# Shaping a minibinder against the Hook1 CH domain

The target was the calponin-homology (CH) domain of human Protein Hook homolog 1: LPLCDSLMIWLQTFNTASPCQDVKQLTSGVAMAQVLHQIDAAWFNESWLSRIKEDVGDNWRIKASNVKKVLQGIMSYYHEFLGQQISEALIPDLNQITECSDPVELGRLLQLILGCA

The starting design was an 80-residue minibinder: PLRYEGTGFVFDPDRPGQAFEAFHLLLEALTEARREHPGVSSAEFRAFRREVFRELGLDRVFPDPKNGDDDFFAFRRAQS

A model of the two together, with the target as the first chain:
């Protein structure tokens, strides 16, 4: 079972409104933002969540903007709340996620979300 | 309270291919914990994850703190 698939099964335990059943559905960033909101609503609050555009369709530039905001939120959470700096080697290539639906890079992003939980 | 009832698996550095098995067992335990205990606080869940990580012997896989995996599984707060 690929690691990305195991991480997605864990992610599905949050019962988000946005679908998260495959890699392509996650590339919008919406379900990941909803999970972070459930993990820590005081830090990933409604104002933060409102910056994620929910109706992205096939617009990869909106997807890239969303996923960048998700990653920025995660990095700030690690630094400011968890007291940790994410190693450069662990920062995923967001273009591979949003332009190519790359499961390896998505899995790296999901791994960072697990670290916030 | 969340408690990990292990399967007897402990990471053995002399057996090839065990890092992926150990990580999948970790994720299975975390997934089951969330499904059976949906009201668990973030702090209790983090403590449970640390317990499972240790019980599986995953600290043997990531001995170098410069590795990204150590940062991934180390939920230590910086000294203020």
């Amino acid at each position: 079972l690929p690691l990305c698939d195991s991480l997605m099964i864990w992610l599905q335990t949050f019962n988000t409104a946005s679908p998260c059943q495959d890699v392509k559905q996650l590339t919008s960033g919406v379900a990941m933002a909803q999970v972070l909101h459930q993990i820590d609503a005081a830090w990933f609050n409604e104002s933060w969540l409102s910056r994620i555009k929910e109706d992205v369709g096939d617009n990869w530039r909106i997807k890239a903007s969303n996923v960048k905001k998700v990653l920025q939120g995660i990095m700030s959470y690690y630094h400011e709340f968890l007291g940790q700096q994410i190693s450069e080697a662990l920062i995923p290539d967001l273009n591979q996620i949003t332009e190519c639906s790359d499961p390896v890079e998505l899995g790296r992003l999901l791994q960072l979300i697990l670290g916030c939980a | 309270p969340l408690r990990y009832e292990g399967t007897g698996f402990v990471f053995d550095p002399d057996r090839p291919g065990q890092a992926f098995e150990a990580f999948h067992l970790l994720l299975e335990a975390l997934t089951e914990a969330r499904r059976e205990h949906p009201g668990v606080s973030s702090a209790e869940f983090r403590a449970f994850r640390r317990e499972v990580f240790r019980e599986l012997g995953l600290d043997r896989v990531f001995p170098d703190p410069k590795n990204g995996d150590d940062d991934f599984f180390a939920f230590r707060r910086a000294q203020s």

The site was largely helical. The binder's first helix lay along the target's N-terminal stretch, including L3, S6, L7, W10 and T13. Its second helix reached the backbone at the target's C-terminal end, from L114 to A117, and its third sat by target Q111.

All structures and binding outcomes here came from computation, and none was measured. Each round compared a variant with the working design, the best one up to that point. Residues belong to the binder unless marked as the target's.

## Helix 1 and the binder's tail

Round 1 paired L27A with A78G. L27 had rested against target S6 and L7, while A78 had no lasting contact. The pair was a large predicted setback, and the variant could not be placed reliably on the target. Alanine probably left a hole where leucine had fitted, though glycine may also have loosened helix 3.

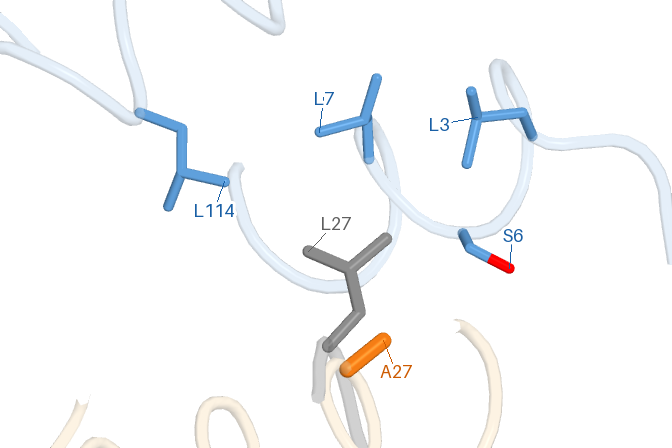
L27A, overlaid on the earlier pose near target L3, S6, L7 and L114, with the old side chain gray, the new one orange and target residues blue. These views use one predicted model apiece and draw its polar contacts as dashes; some don't hold up in repeat predictions, and the text doesn't count them.

Round 2 made R77E and S80Q, at two tail positions that had no steady hold on the target. Following these edits, predicted binding was enhanced, and both entered the working design. The binder shifted, but neither new residue settled against the target, so their contacts did not explain the gain.

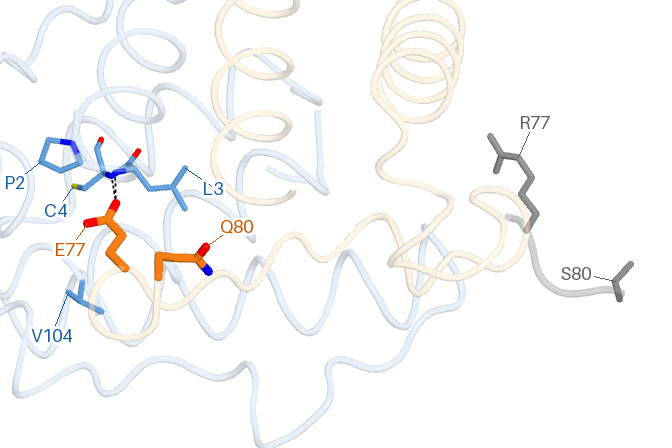
R77E and S80Q near target P2, L3, C4 and V104, with the old binder overlaid on the new pose.

In round 3, the edits were R35S and R76Q. R35 had grazed target I9 and T13, and R76 had sat near another positive charge, target R108. The result: modelled binding deteriorated versus the working design. S35 brushed target T13, and Q76 leaned on target R108. Any relief of charge repulsion was apparently outweighed by a cost of one edit or both.

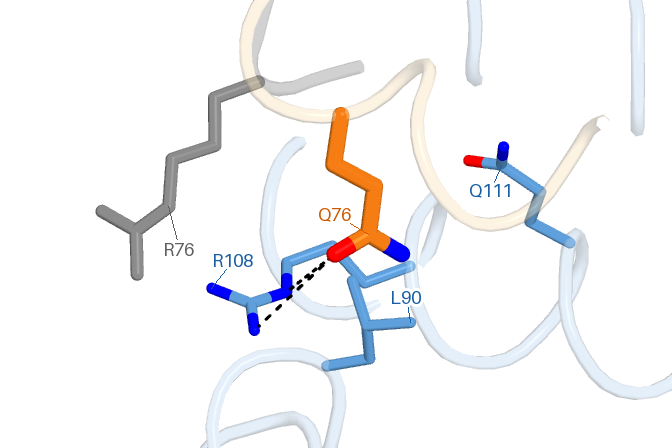
R76Q beside target L90, R108 and Q111.

Round 4 combined H24L and L27K. H24 had touched target L1 and L3 and hydrogen-bonded to the target's L1 backbone and S6; L27 had covered target S6 and L7. Basically, the pair pushed predicted binding sharply downward, leaving no dependable pose. Leucine cannot replace histidine's side-chain hydrogen bonds, and lysine brought charge to a partly greasy patch, so either could have hurt.

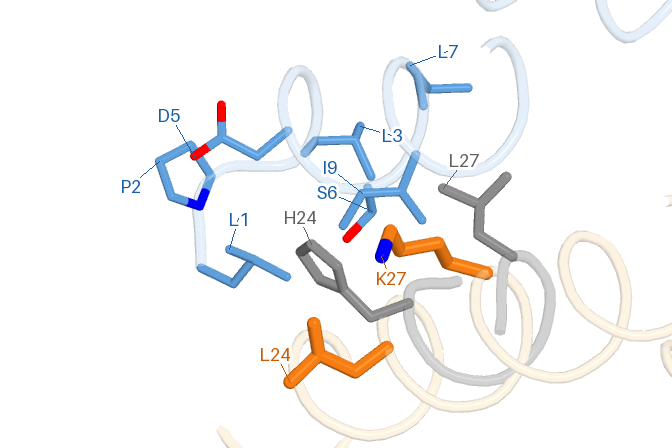
H24L and L27K, overlaid on the earlier pose near target L1, L3, S6 and L7.

Round 5 tried L27P and R35P, replacing the leucine on target S6 and L7 and the arginine skimming target I9 and T13. In silico, these edits lowered affinity greatly, and no clear binding arrangement emerged. Proline lacks the backbone NH that a helix relies on, so two of them probably distorted helix 1.

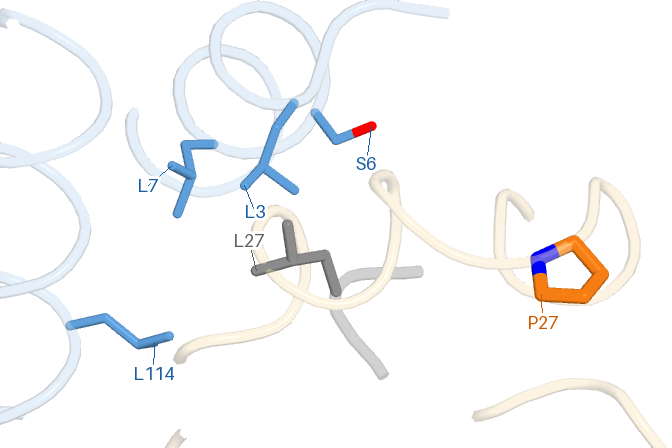
L27P, overlaid on the earlier pose near target L3, S6, L7 and L114.

Round 6 brought T31I and F75H. T31 had lain against target T13, and F75 against target L3. This was a major setback in the prediction, with the binder's placement left uncertain. Isoleucine may have crowded target T13, or the more polar histidine may have been a poorer partner for target L3.

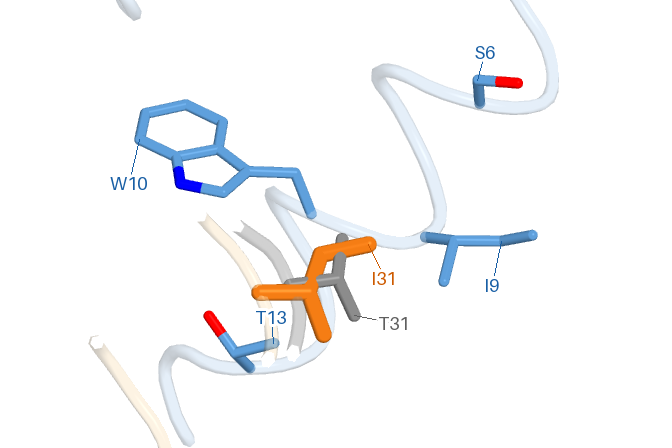
T31I among target S6, I9, W10 and T13.

## The arginines of helices 1 and 2, and histidine 24

Round 7 tested R49M alone. R49, on helix 2, had donated a hydrogen bond to the backbone of target L114. Following the edit, computed binding was greatly reduced, and no trustworthy pose remained. Methionine is long but cannot donate that bond, which suggests arginine's charged tip mattered. Exposed carbonyls at the end of a helix are natural partners for it.

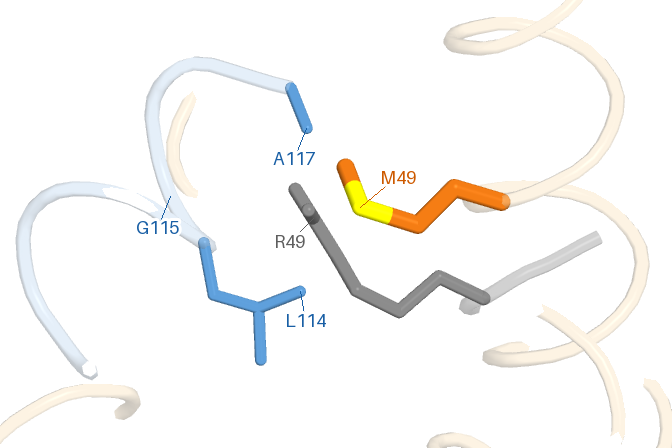
R49M beside target L114, G115 and A117.

Round 8 joined H24I to R34Y. H24 had hydrogen-bonded to target L1 and S6, while R34 had stretched across target W10, T13 and F14, hydrogen-bonding to the threonine. The prediction: binding deteriorated severely versus the working design. With no reliable pose to inspect, the loss could not be assigned, although both edits replaced hydrogen-bonding partners.

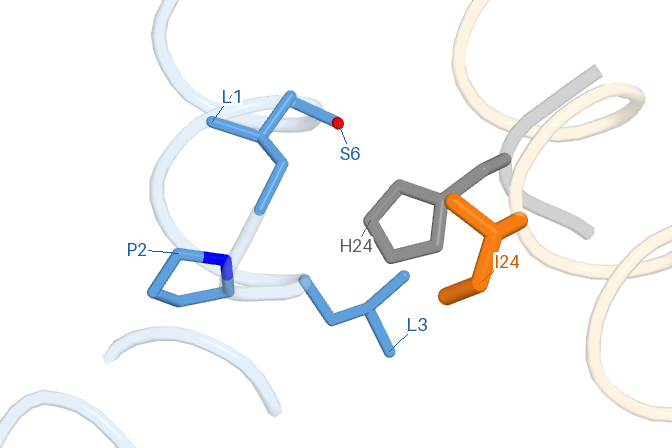
H24I, overlaid on the earlier pose near target L1, P2, L3 and S6.

Round 9 made R46W, where the arginine had been in only light contact with target L82, G115 and A117. In short, the edit pushed modelled binding downward. The binder moved, and W46 found no stable partner. A rigid, bulky ring probably suited this end of the target less well than a flexible, charged chain.

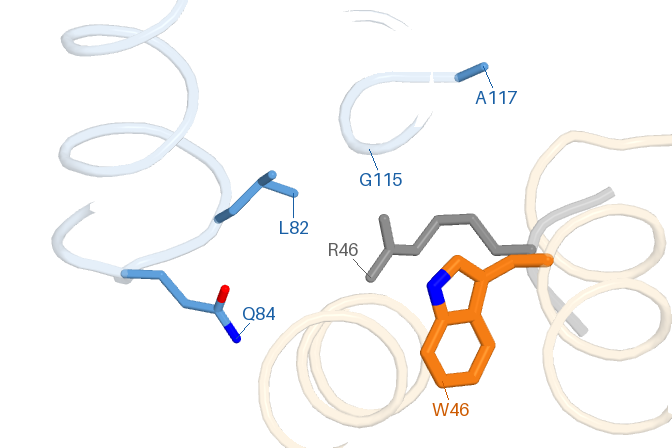
R46W near target L82, Q84, G115 and A117.

Round 10 paired H24L with F72D. H24 had held its hydrogen bonds to target L1 and S6, whereas F72 had no consistent contact in the working design. In silico, the pair lowered affinity. In a shifted pose, L24 merely grazed target S6 and D72 remained unengaged. The lost hydrogen bonds were a plausible cause, but removing phenylalanine could also have disturbed the binder's own packing.

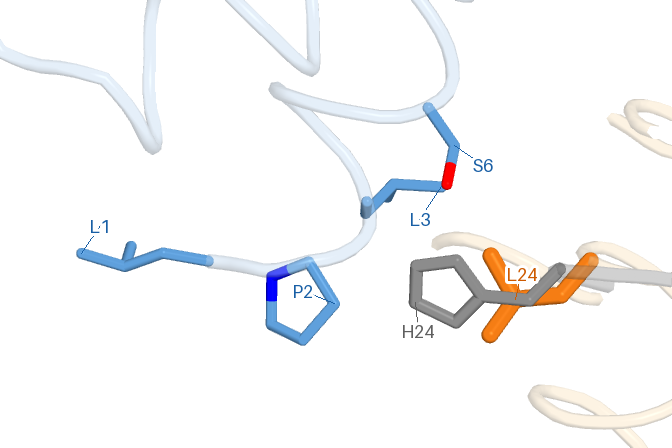
H24L beside target L1, P2, L3 and S6.

Round 11 introduced R34V and E77M. R34 had spanned target W10, T13 and F14, and E77 had lacked a regular partner. The combination was a predicted setback. The binder adopted a different pose, with V34 against target S6, L7, W10 and L114 and M77 just reaching target A117. Arginine's reach and its hydrogen bond to target T13 may have helped keep helix 1 in register.

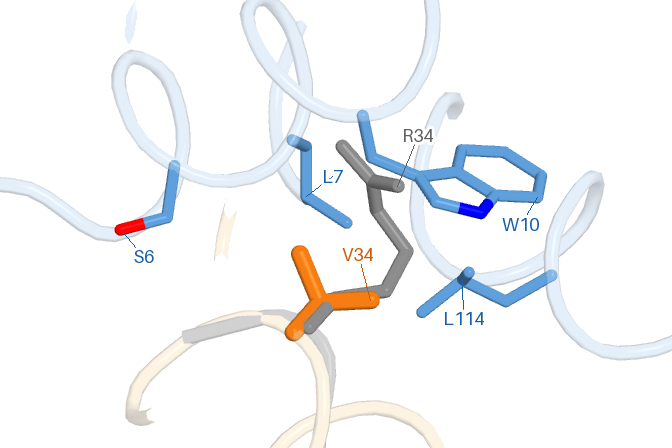
R34V near target S6, L7, W10 and L114, with the old binder overlaid on the new pose.

## Helix 3 and the contact face of helix 1

Round 12 made the single edit D70L, at a helix 3 position with no persistent target contact. Following it, predicted binding was greatly enhanced, and L70 joined the working design. The leucine nestled among target Y78, Q84, I86 and L90, a largely hydrophobic patch that presumably suited it better than a charged aspartate.

The pose shifted too. F23 gained contact with target L7, and L27 with target W10 and L114, while H24 lost its contact with target L3 and its hydrogen bond to the target's L1 backbone.

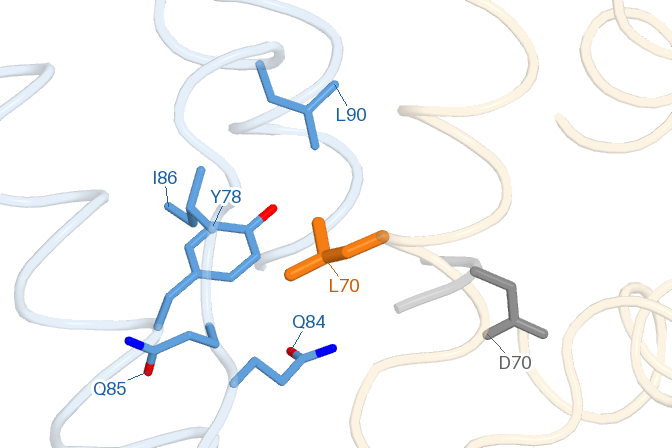
D70L among target Y78, Q84, Q85, I86 and L90.

Round 13 tested H24Q, with H24 by then only brushing target L1 and S6. The outcome: computed binding deteriorated steeply versus the working design. Q24 actually formed hydrogen bonds to the target's L1 backbone and S6, but elsewhere N67 and D69 both let go of target Q84. Satisfying one end of the interface may have come at the other's expense.

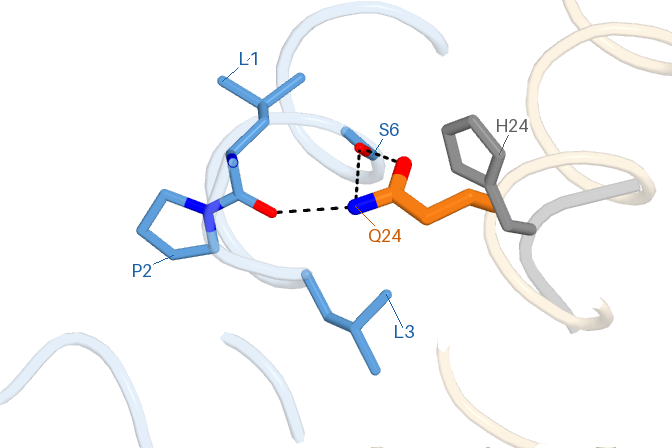
H24Q beside target L1, P2, L3 and S6.

Round 14 combined L27Y and E77M. L27 had fitted among target S6, L7, W10 and L114, and E77 had formed a salt bridge with target R108. Basically, these edits drove expected binding far downward. Y27 retained only target S6, and M77 touched target R108 without pairing charges. F45 picked up target A117, while F73 lost target L90. Tyrosine was probably too large for leucine's spot, though the missing salt bridge may have contributed.

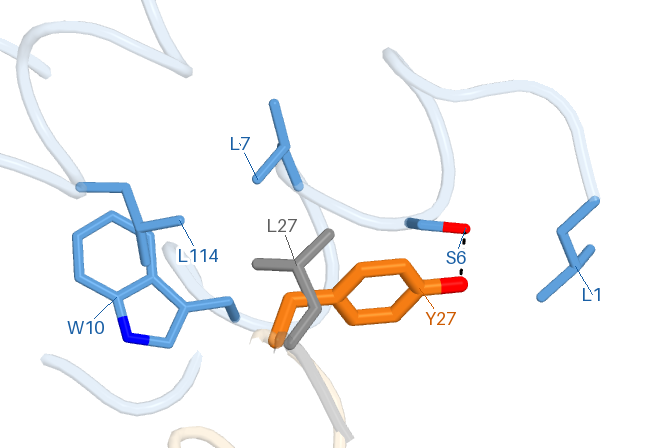
L27Y near target L1, S6, L7, W10 and L114.

Round 15 tried R34F with F73Q. R34 had lain over target W10, T13 and F14, hydrogen-bonding to the threonine's side chain and backbone, and F73 had met target L90 and Q111. In silico, affinity fell a long way, and the variant had no convincing pose. One edit removed hydrogen-bond donors and the other a hydrophobic surface, so either might have been responsible.

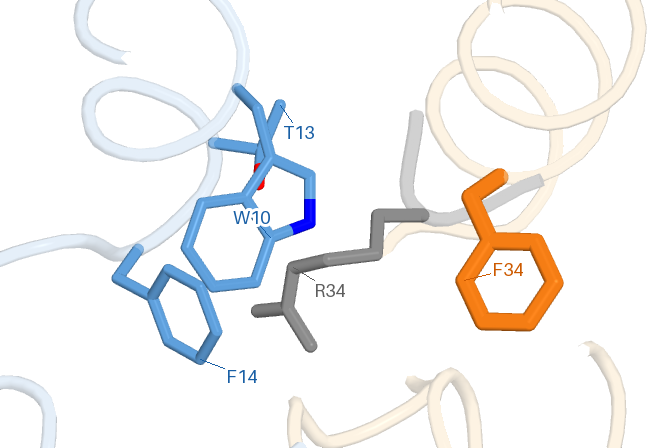
R34F, overlaid on the earlier pose near target W10, T13 and F14.

Round 16 made R76V and E77N. R76 had touched target L3 and hydrogen-bonded to target Q111, while E77 had its salt bridge to target R108. The pair was a predicted improvement and was carried into the working design. V76 kept target L3, and N77 rested on target R108 while taking over the bond to target Q111.

Elsewhere, F20 gained target L3 and H24 packed against and hydrogen-bonded to target L1 again, although N67 lost target Q84 and F73 lost target L90. The smaller side chains may have let the binder settle more comfortably, even without the salt bridge.

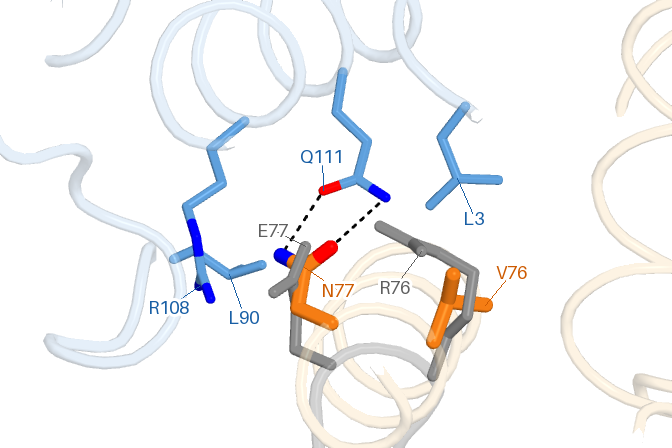
R76V and E77N beside target L3, L90, R108 and Q111.

Round 17 paired L30I with R34D. L30 had pressed on target L114, and R34 on target W10, T13 and F14. Following these edits, modelled binding was reduced. I30 kept target L114, and D34 still touched and hydrogen-bonded to target T13 but missed both aromatic residues. Aspartate was probably too short, though an effect of isoleucine could not be excluded.

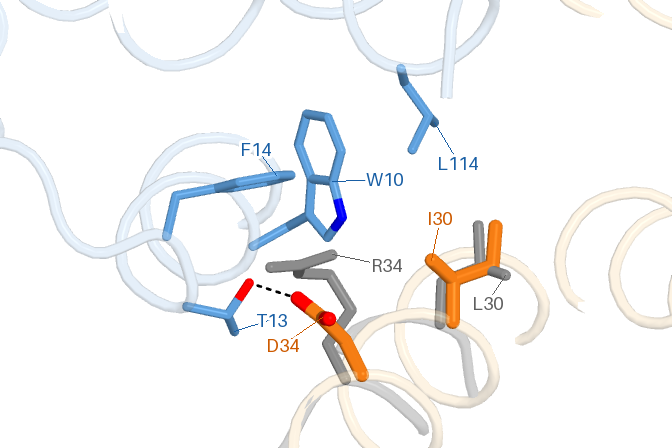
L30I and R34D near target W10, T13, F14 and L114.

## The whole interface

The best design came from round 16. It differed from the start by D70L, R76V, R77N and S80Q, and was predicted to bind far better.

Its sequence was: PLRYEGTGFVFDPDRPGQAFEAFHLLLEALTEARREHPGVSSAEFRAFRREVFRELGLDRVFPDPKNGDLDFFAFVNAQQ

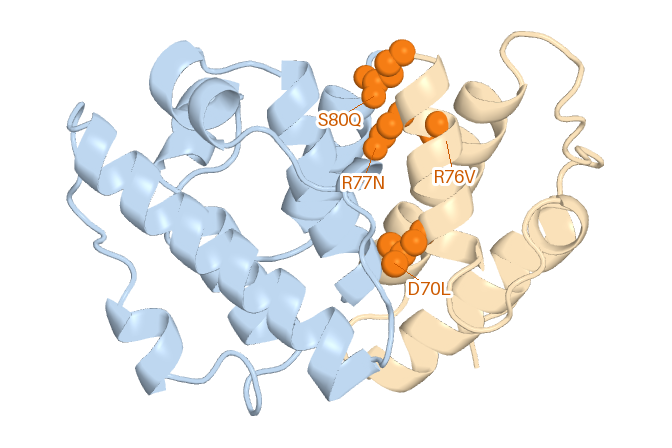
The final complex, with the target pale blue, the binder pale orange and side chains that differ from the start as orange spheres.

The predictions favor a binder with leucine on two hydrophobic patches: position 27 against target L7, W10 and L114, flanked by F23 and L30, and position 70 against target Y78, I86 and L90. The case for L70 is the cleaner one, since position 27 was only ever edited alongside another.

Around those patches, they favor histidine at 24 for target L1 and S6, arginine at 34 to reach across target W10, T13 and F14, and arginines at 46 and 49 for the target's C-terminal backbone. Single edits supported 24, 46 and 49, while the evidence for 34 came from pairs. Near target L3, R108 and Q111, they favor compact, neutral V76 and N77 together.

They argue against prolines in helix 1, tiny, charged or bulky residues at 27, short or aromatic ones at 34, and hydrophobic replacements for the helix 2 arginines. They also caution against adding a local hydrogen bond at the cost of contacts across the interface.